The starting design is an antibody Fv set against a largely helical face of an HMA domain-containing protein from Ornithinibacillus halophilus. Nothing here is measured: every structure and outcome is a prediction.

Target: MAHCILTRKMTLFIKQGGKKMKETTIFVKEAVEELSIQKIEKTLMDQDGIERVLIDTDDGEIKIHYNEKHINHEQLIVVLEERGFHLN

Starting design: VH: EVQLQQSGPELVKPGASVKMSCKASGYTFTSKFMHWVKQKPGQGLEWIGYIDPENGNIKYNEKFKGKATLTSDKSSSTAYMELSSLASEDSAVYYCARVTKSNGFDYWGQGTLVTVSA VL: NIMMTQSPSSLAVSAGEKVTMSCKSSQSLLYSRIQKDLLAWYQQKPGQSPKLLIYWASNRESGVPDRFTGSGSGTDFTLTISSVQAEDLAVYYCHQSYTLPTFGGGTKLEIK

This is the structural model for those sequences.
């Protein structure tokens, strides 16, 4: 049986930073539109402790690499919702 | 080091307006909402409203609509509040406060004292 | 609008004693998406601006001494100071951010 590889469009945003990071995943409804992707990237990358943001523009999956001493998963949810984004 | 530096005290007459400032430093100004809080002498805290410095979006406590006007200037990292049609009830200390990503106000300005005297 | 009720309005204790104070909200503050109560505690010393002590009901802000403990959930919250010190003379406010922010009326702590 041939493996079917689902092709996702991934956008990577990188900030200078730390060595060991945690990873979390948040689905954002708006992360499939170019203008909204730019706003999401700015919102997340403006936070202390964010090293890397990977956005799958097909389904709005956002993988975030972060330093837990500066920010955590629950705070990332708060930040995104404060800016009006809808999380799944 | 995060700092919120507010403008100095104001002594004004009834019916006048005053515009106070809150200059932010030590963080990306547009990354966090700026809130304003009123405290009458010897009394508790009352929320006035917030501004999103990124896009200028504002939310007011209904009690302060028409009384307070919030603005900000990205280039100077400064938030402003104007109080209009001042009356004795408006005599208070007014604080700016930054909201944290944990929903609290983690940094406050030193306060601007407004005194309305006939 | 969510009403916040603090009690007592004031209290006085000796240094070293344990203090508890109450904050009650008219609605649950539990935000299910993050499983946190959107309740904060502030300390305001005489002549100073408020200082954040506790966020999400029980999380101490960086630099806050461990004698300060927040507890409770839903509509009932408590701030505890395990061994009160002279510098703890202040008014303590609770604050909800589940909706548009509102504050409790404050609890004034005096040291005998």
């Amino acid at each position: 049986m041939a493996h079917c590889i689902l092709t996702r469009k991934m956008t990577l945003f990188i900030k200078q930073g730390g060595k060991k990071m945690k990873e979390t995943t948040i689905f954002v409804k708006e992360a499939v539109e170019e203008l909204s992707i730019q706003k999401i990237e700015k919102t997340l990358m403006d936070q202390d402790g964010i090293e890397r943001v990977l956005i799958d523009t097909d389904d709005g999956e956002i993988k975030i690499h972060y330093n837990e001493k500066h920010i955590n998963h629950e705070q990332l949810i708060v930040v995104l919702e404060e800016r009006g984004f809808h999380l799944n | 080091e995060v700092q919120l530096q507010q403008s100095g005290p104001e002594l004004v007459k009834p019916g006048a307006s005053v515009k106070m400032s809150c200059k932010a430093s030590g963080y990306t100004f547009t990354s966090k909402f700026m809130h304003w809080v009123k405290q009458k002498p010897g009394q508790g805290l009352e929320w006035i409203g917030y501004i999103d410095p990124e896009n200028g979006n504002i939310k007011y406590n209904e009690k302060f609509k028409g009384k307070a006007t919030l603005t900000s200037d990205k280039s100077s990292s400064t938030a402003y509040m104007e109080l209009s049609s001042l009356a004795s009830e408006d005599s208070a200390v007014y604080y700016c406060a930054r909201v944290t990503k944990s929903n609290g106000f983690d940094y406050w300005g030193q306060g601007t004292l407004v005194t309305v005297s006939a | 609008n969510i009403m916040m009720t603090q009690s007592p309005s004031s209290l006085a204790v000796s240094a070293g004693e344990k203090v508890t104070m109450s904050c009650k909200s008219s609605q649950s503050l539990l935000y299910s998406r993050i499983q946190k109560d959107l309740l904060a505690w502030y300390q305001q010393k005489p002549g100073q601006s408020p200082k954040l002590l506790i966020y999400w009901a029980s999380n101490r802000e960086s630099g806050v001494p461990d004698r300060f403990t927040g507890s409770g959930s839903g509509t009932d919250f408590t701030l505890t100071i395990s061994s009160v010190q002279a510098e703890d003379l202040a008014v303590y406010y609770c604050h909800q951010s589940y909706t548009l922010p509102t504050f409790g009326g404050g609890t004034k702590l005096e040291i005998k």

Heavy and light chain residues carry the prefixes H: and L:, target residues carry none, and numbering runs sequentially along each chain. CDR-H1 and CDR-H2 gather around Arg83, reaching Lys42, Asp46, Gln47 and Glu82. CDR-H3 lies against Ile71, Gln75 and Val78, while the light chain covers Glu74, Ile77, Glu81 and Leu87.

## Leucine in CDR-H2

What does H:E54L do? The candidate ranks about level with the start, which remains the current lead. Glutamate forms a salt bridge with Lys42, whereas leucine packs against Lys42 and Arg83. The nonpolar stems of those side chains may offer enough surface to offset the lost charge pair.

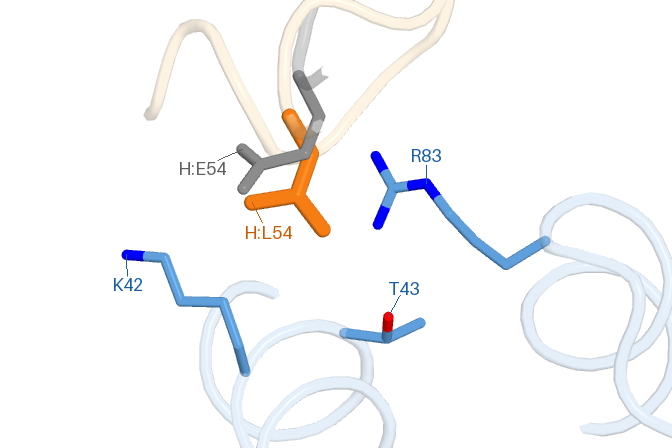
H:E54L with Lys42, Thr43 and Arg83, showing the old side chain in gray, the new in orange and target residues in blue. Dashes in these pictures mark polar contacts in a single prediction; the discussion ignores those that don't recur across predictions.

## Glutamine in CDR-H3

How does H:S102Q fare? It ranks far worse. H:Ser102 hydrogen-bonds to Gln75, but the glutamine candidate cannot be placed reliably on the target. The longer side chain may not fit, though no contacts are available to confirm this.

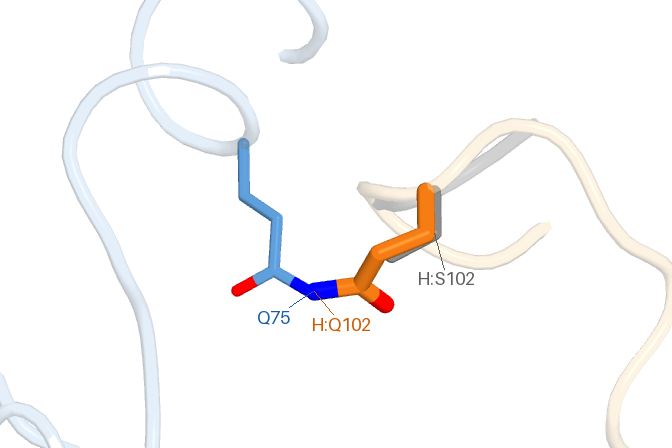
H:S102Q laid onto the earlier design's pose, with Gln75.

## Aromatics and an acid

What follows from H:V99F/K101Y with L:Y31D? This is a much poorer predicted binder, and its placement is uncertain. In the current lead, H:Val99 grazes Glu82, H:Lys101 rests on Ile71 and Gln75, and L:Tyr31 hydrogen-bonds to Glu81. Aspartate could repel Glu81 and the rings could crowd CDR-H3, but these effects cannot be separated.

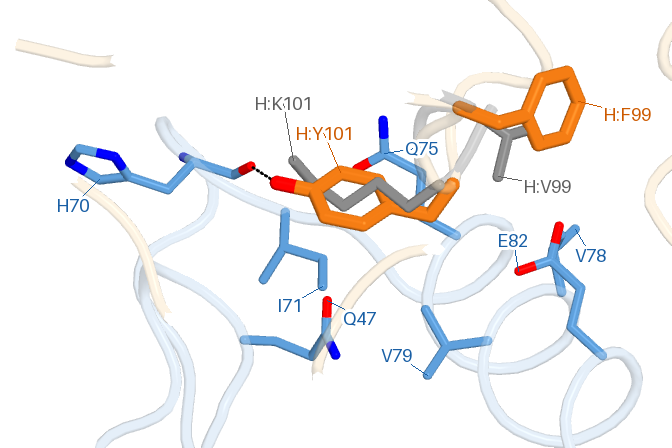
H:V99F/K101Y with Gln47, His70, Ile71, Gln75, Val78, Val79 and Glu82.

## Leucine in CDR-H3

And H:K101L alone? It ranks better and becomes the current lead. Lysine's hydrogen bond to the His70 backbone disappears, but leucine keeps the packing on Ile71 and Gln75 and extends it to Gln47 and Val79. This partly hydrophobic patch probably suits a side chain with no charge to bury.

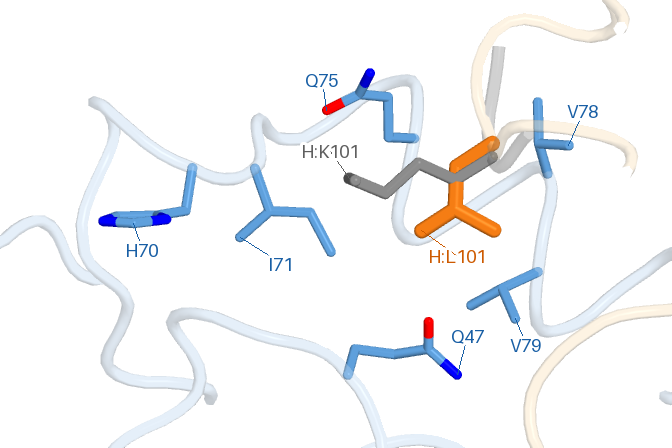
H:K101L with Gln47, His70, Ile71, Gln75 and Val79.

## One base for another

Does H:K32R make a difference? It outperforms the current lead in silico and is carried forward. Both lysine and arginine hydrogen-bond to Gln47 from CDR-H1, so the contacts leave the gain unexplained.

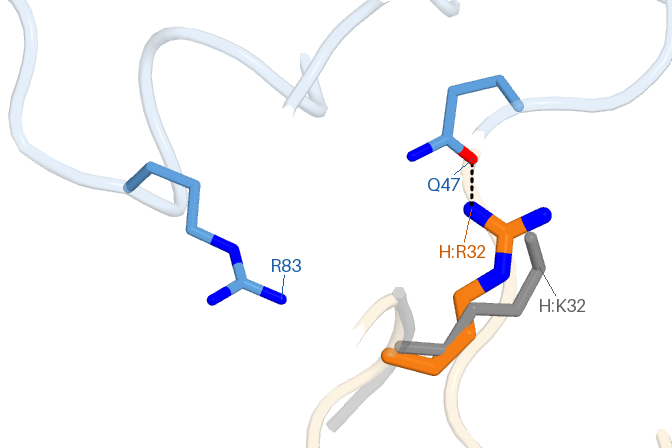
H:K32R with Gln47 and Arg83.

## Across two heavy loops

What about H:S31T/F33V/S102G? The combination is expected to hurt badly. H:Thr31 keeps the backbone bond to Arg83 and adds packing on Asp46. However, valine only brushes Arg83 where H:Phe33 covers both it and Glu82, and glycine cannot supply serine's bond to Gln75. Either loss could contribute.

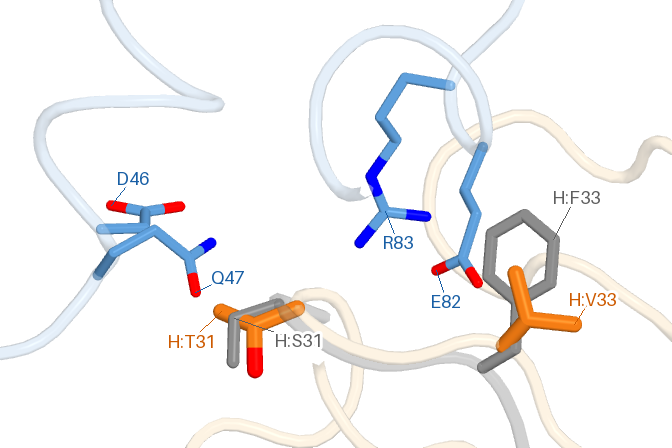
H:S31T/F33V with Asp46, Gln47, Glu82 and Arg83.

## Arginine in CDR-H1

Where does H:S31R land? It ranks about the same, and serine stays. Arginine retains the backbone bond to Arg83, engages Asp46 and forms a salt bridge with Asp48. Meanwhile H:Glu54 stops packing on Lys42 and H:Leu101 on Gln47, which may cancel the benefit.

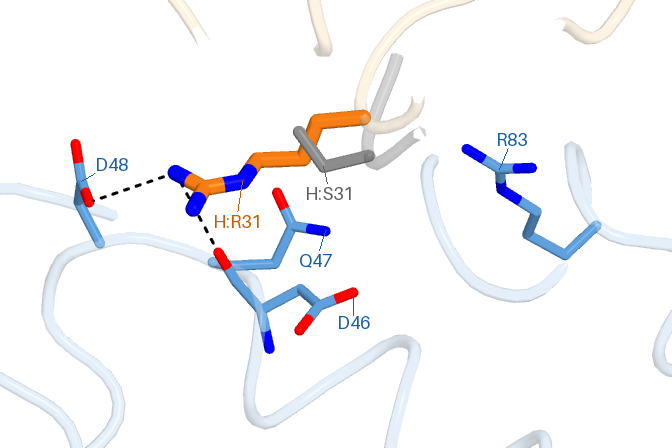
H:S31R with Asp46, Gln47, Asp48 and Arg83.

## Returning to position 54

How does H:E54L behave in the current lead? Again the ranking hardly moves, and the mutation is set aside. Leucine trades the Lys42 salt bridge for packing on Arg83. Nearby, H:Thr28, H:Thr30 and H:Ser31 gain contact with Asp46, while H:Ser31 loses its backbone bond to Arg83.

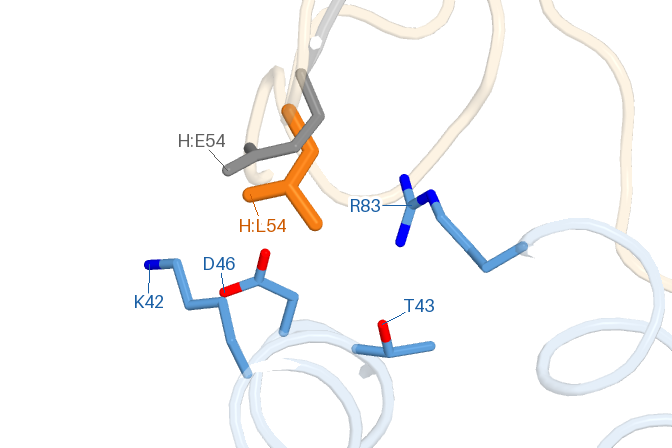
H:E54L with Lys42, Thr43, Asp46 and Arg83.

## CDR-H2 and CDR-H3 together

What happens with H:E54L/V99L/T100S? This candidate is a better predicted binder, and all three mutations enter the current lead. H:Leu54 and CDR-H1 rearrange their contacts as in the previous candidate. Neither H:Leu99 nor H:Ser100 touches the target consistently, and valine's faint contact with Glu82 is gone. Since H:E54L alone is neutral, the CDR-H3 pair may help by shaping the loop, but the contacts do not show how.

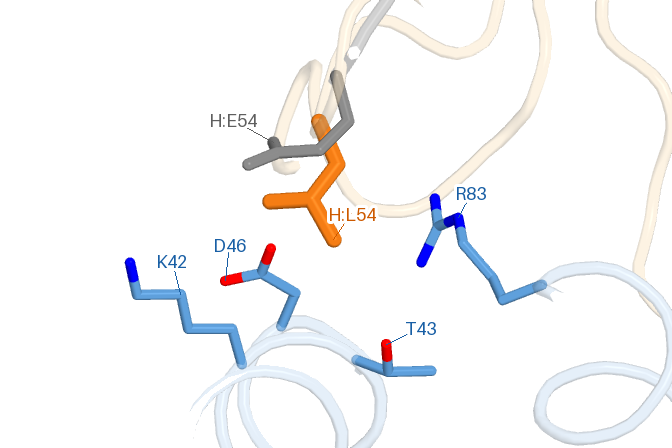
H:E54L with Lys42, Thr43, Asp46 and Arg83.

## Serine in CDR-L2

What is the effect of L:W56S? It underperforms in silico. Tryptophan lays its broad ring against Glu74 and Gln75, while serine holds no lasting contact. A new salt bridge from L:Lys36 to Glu74 apparently cannot replace that coverage.

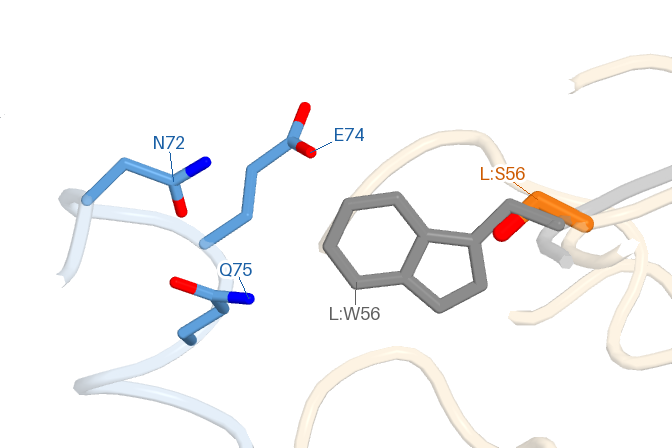
L:W56S with Asn72, Glu74 and Gln75.

## Histidine in CDR-H3

How does H:L101H compare? It ranks worse. Histidine packs against the same residues as leucine and even adds a hydrogen bond to Gln47. As with lysine, burying polar atoms beside Ile71 and Val79 may cost more than a hydrogen bond returns.

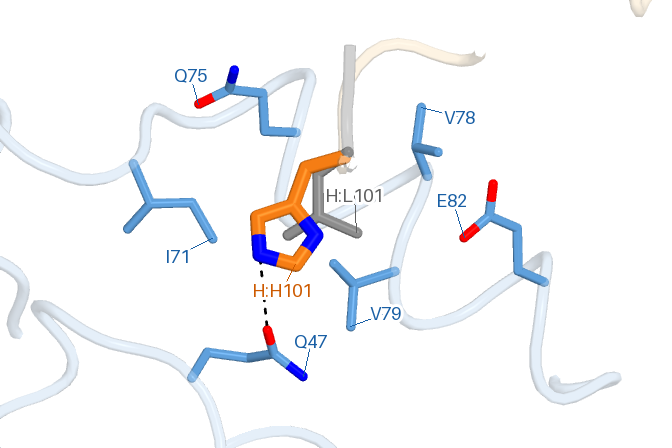
H:L101H with Gln47, Ile71, Gln75, Val78 and Val79.

## A ring at position 99

Does H:L99F change matters? The predicted effect is negligible, so leucine remains. Phenylalanine only skims Glu82, but its neighbors change partners. H:Ser100 and the H:Leu101 backbone bond to Glu82, and H:Leu101 trades Gln75 and Val79 for Val78. H:Ser102 loses its Gln75 bond. These exchanges seem to balance.

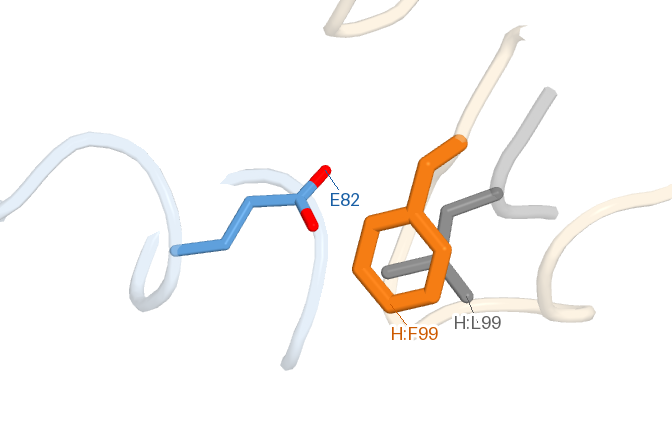
H:L99F with Glu82.

## Isoleucine in CDR-L1

What comes of L:R33I? It is expected to hurt. Arginine packs along Ile77, Glu81 and Leu87, forms a salt bridge with Glu81 and hydrogen-bonds to the Leu87 backbone. Isoleucine keeps only the Ile77 packing, suggesting that this site needs both reach and a charged tip.

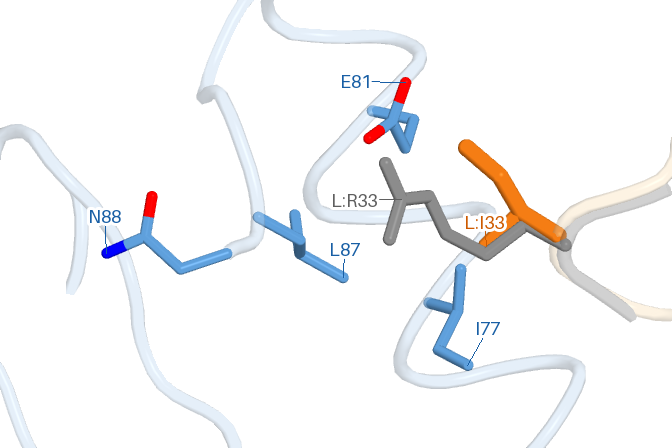
L:R33I with Ile77, Glu81, Leu87 and Asn88.

## CDR-H1 and CDR-H2 together

How does H:T30Y/R32N/D52H rank? Far worse than the current lead. H:Tyr30 bonds to Lys42 in place of threonine's bonds to Asp46 and Arg83. H:Asn32 loses arginine's by now faint contacts with Gln47 and Arg83, and H:His52 touches Arg83 without aspartate's salt bridge. The broken charge pair is a plausible cause, though this candidate does not isolate it.

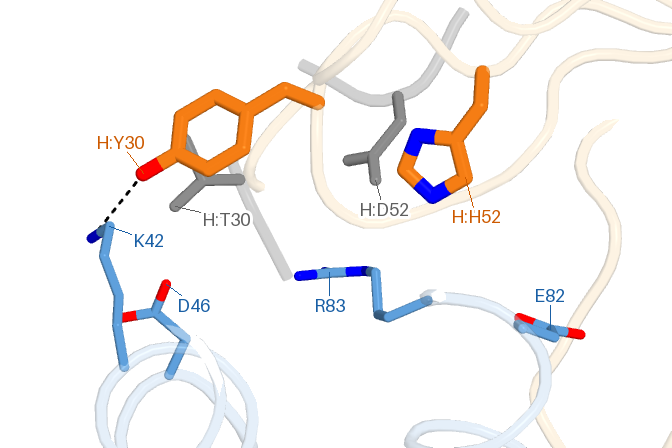
H:T30Y/D52H with Lys42, Asp46, Glu82 and Arg83.

## Amides in both chains

And H:N55Q with L:Y31N/W56Q? The result is a poorer predicted binder. H:Gln55 brushes Lys39, Thr43 and Phe85 in addition to Arg83, which asparagine already grazes. The light chain loses tyrosine's bond to Glu81 and tryptophan's packing on Glu74 and Gln75, and L:Arg33 lets go of Leu87. The tryptophan loss echoes L:W56S, but the other mutations may contribute.

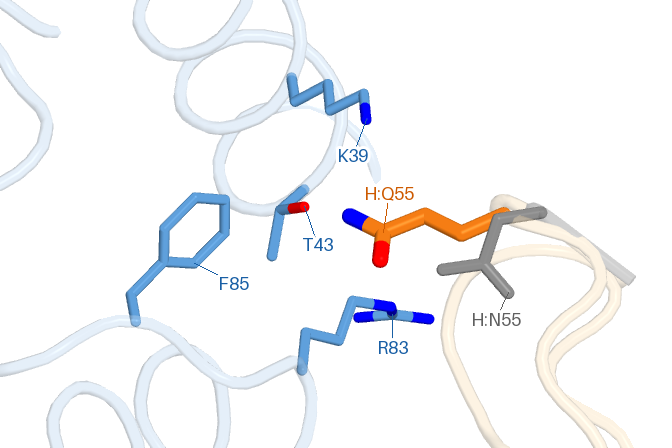
H:N55Q with Lys39, Thr43, Arg83 and Phe85.

## Tryptophan in CDR-H2

What does H:D52W bring? It underperforms heavily in silico. The ring packs on Arg83 but cannot reproduce aspartate's salt bridge, and H:Thr30 loses its bonds to Asp46 and Arg83. Either bulk or lost charge could be responsible.

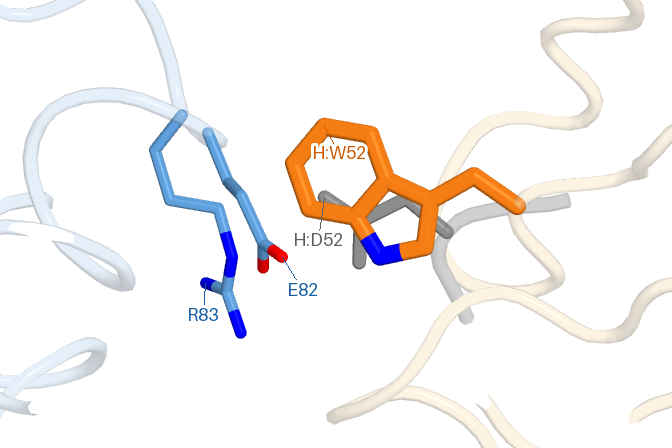
H:D52W with Glu82 and Arg83.

## Asparagine in CDR-H2

What if the mutation is H:D52N? It too ranks far worse. Asparagine is nearly aspartate's size but neutral, and it keeps only a glancing contact with Arg83. H:Thr28 and H:Thr30 also release Asp46. Together with the histidine and tryptophan candidates, this points to negative charge as the key property here.

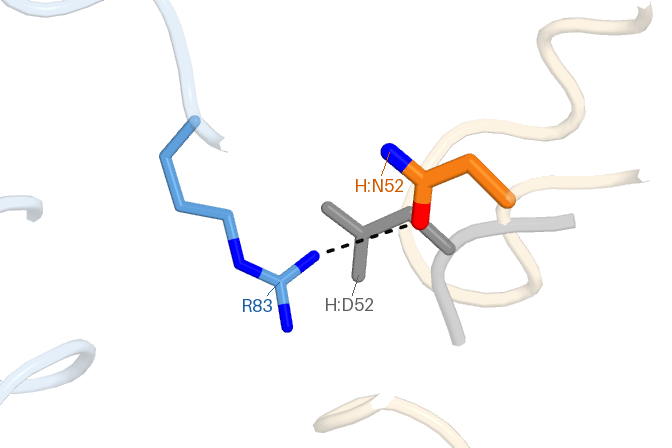
H:D52N with Arg83.

## Leucine in CDR-H1

How does H:R32L turn out? It ranks level with the current lead, which keeps arginine. Both side chains merely graze Gln47 and Arg83, so the positive charge seems dispensable in this background.

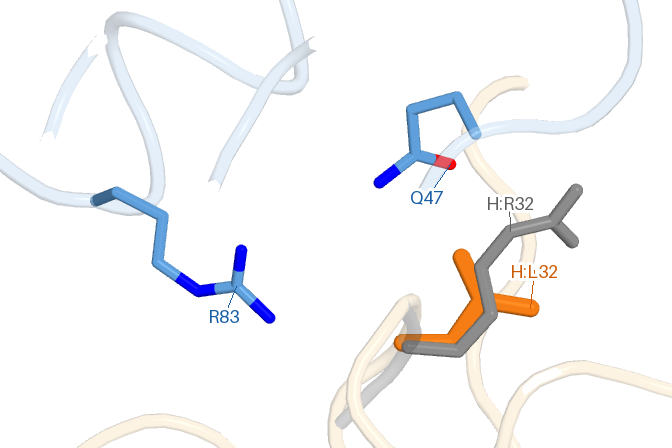
H:R32L with Gln47 and Arg83.

## The resulting design

The best design overall carries H:K32R/E54L/V99L/T100S/K101L and an unchanged light chain. It ranks far better than the start, and its interface is predicted with confidence.

Final design: VH: EVQLQQSGPELVKPGASVKMSCKASGYTFTSRFMHWVKQKPGQGLEWIGYIDPLNGNIKYNEKFKGKATLTSDKSSSTAYMELSSLASEDSAVYYCARLSLSNGFDYWGQGTLVTVSA VL: NIMMTQSPSSLAVSAGEKVTMSCKSSQSLLYSRIQKDLLAWYQQKPGQSPKLLIYWASNRESGVPDRFTGSGSGTDFTLTISSVQAEDLAVYYCHQSYTLPTFGGGTKLEIK

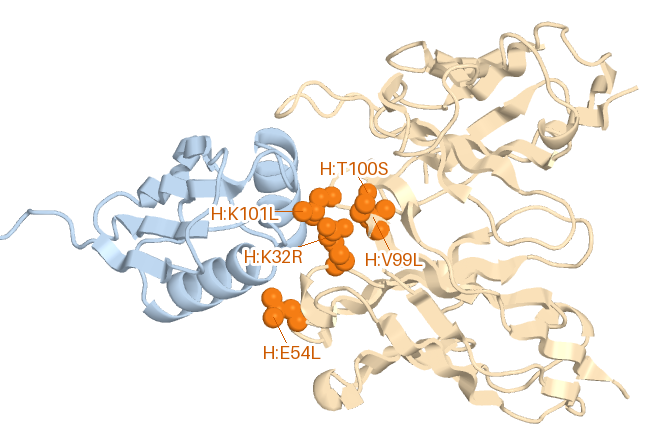
The whole final complex, with the target in pale blue, the binder in pale orange and side chains that differ from the start as orange spheres.

The predictions favor matching charges at two sites: H:Asp52 against Arg83, and L:Arg33 against Glu81, where it also reaches the Leu87 backbone. They prefer leucine to lysine or histidine at H:101, beside Ile71 and Val79, and a broad aromatic at L:56, over Glu74 and Gln75. Small, polar H:Ser102 is favored over glutamine. H:Thr30, H:Phe33 and L:Tyr31 also look worth keeping, though they are changed only in combinations.

There is more freedom at H:31, H:32, H:54 and H:99, where some quite different side chains rank alike. The changes to avoid are neutralizing H:52, lengthening H:102, making H:101 polar, shrinking L:56 and replacing L:Arg33 with a short hydrophobic residue. An added hydrogen bond or salt bridge does not by itself promise a better predicted binder against this target.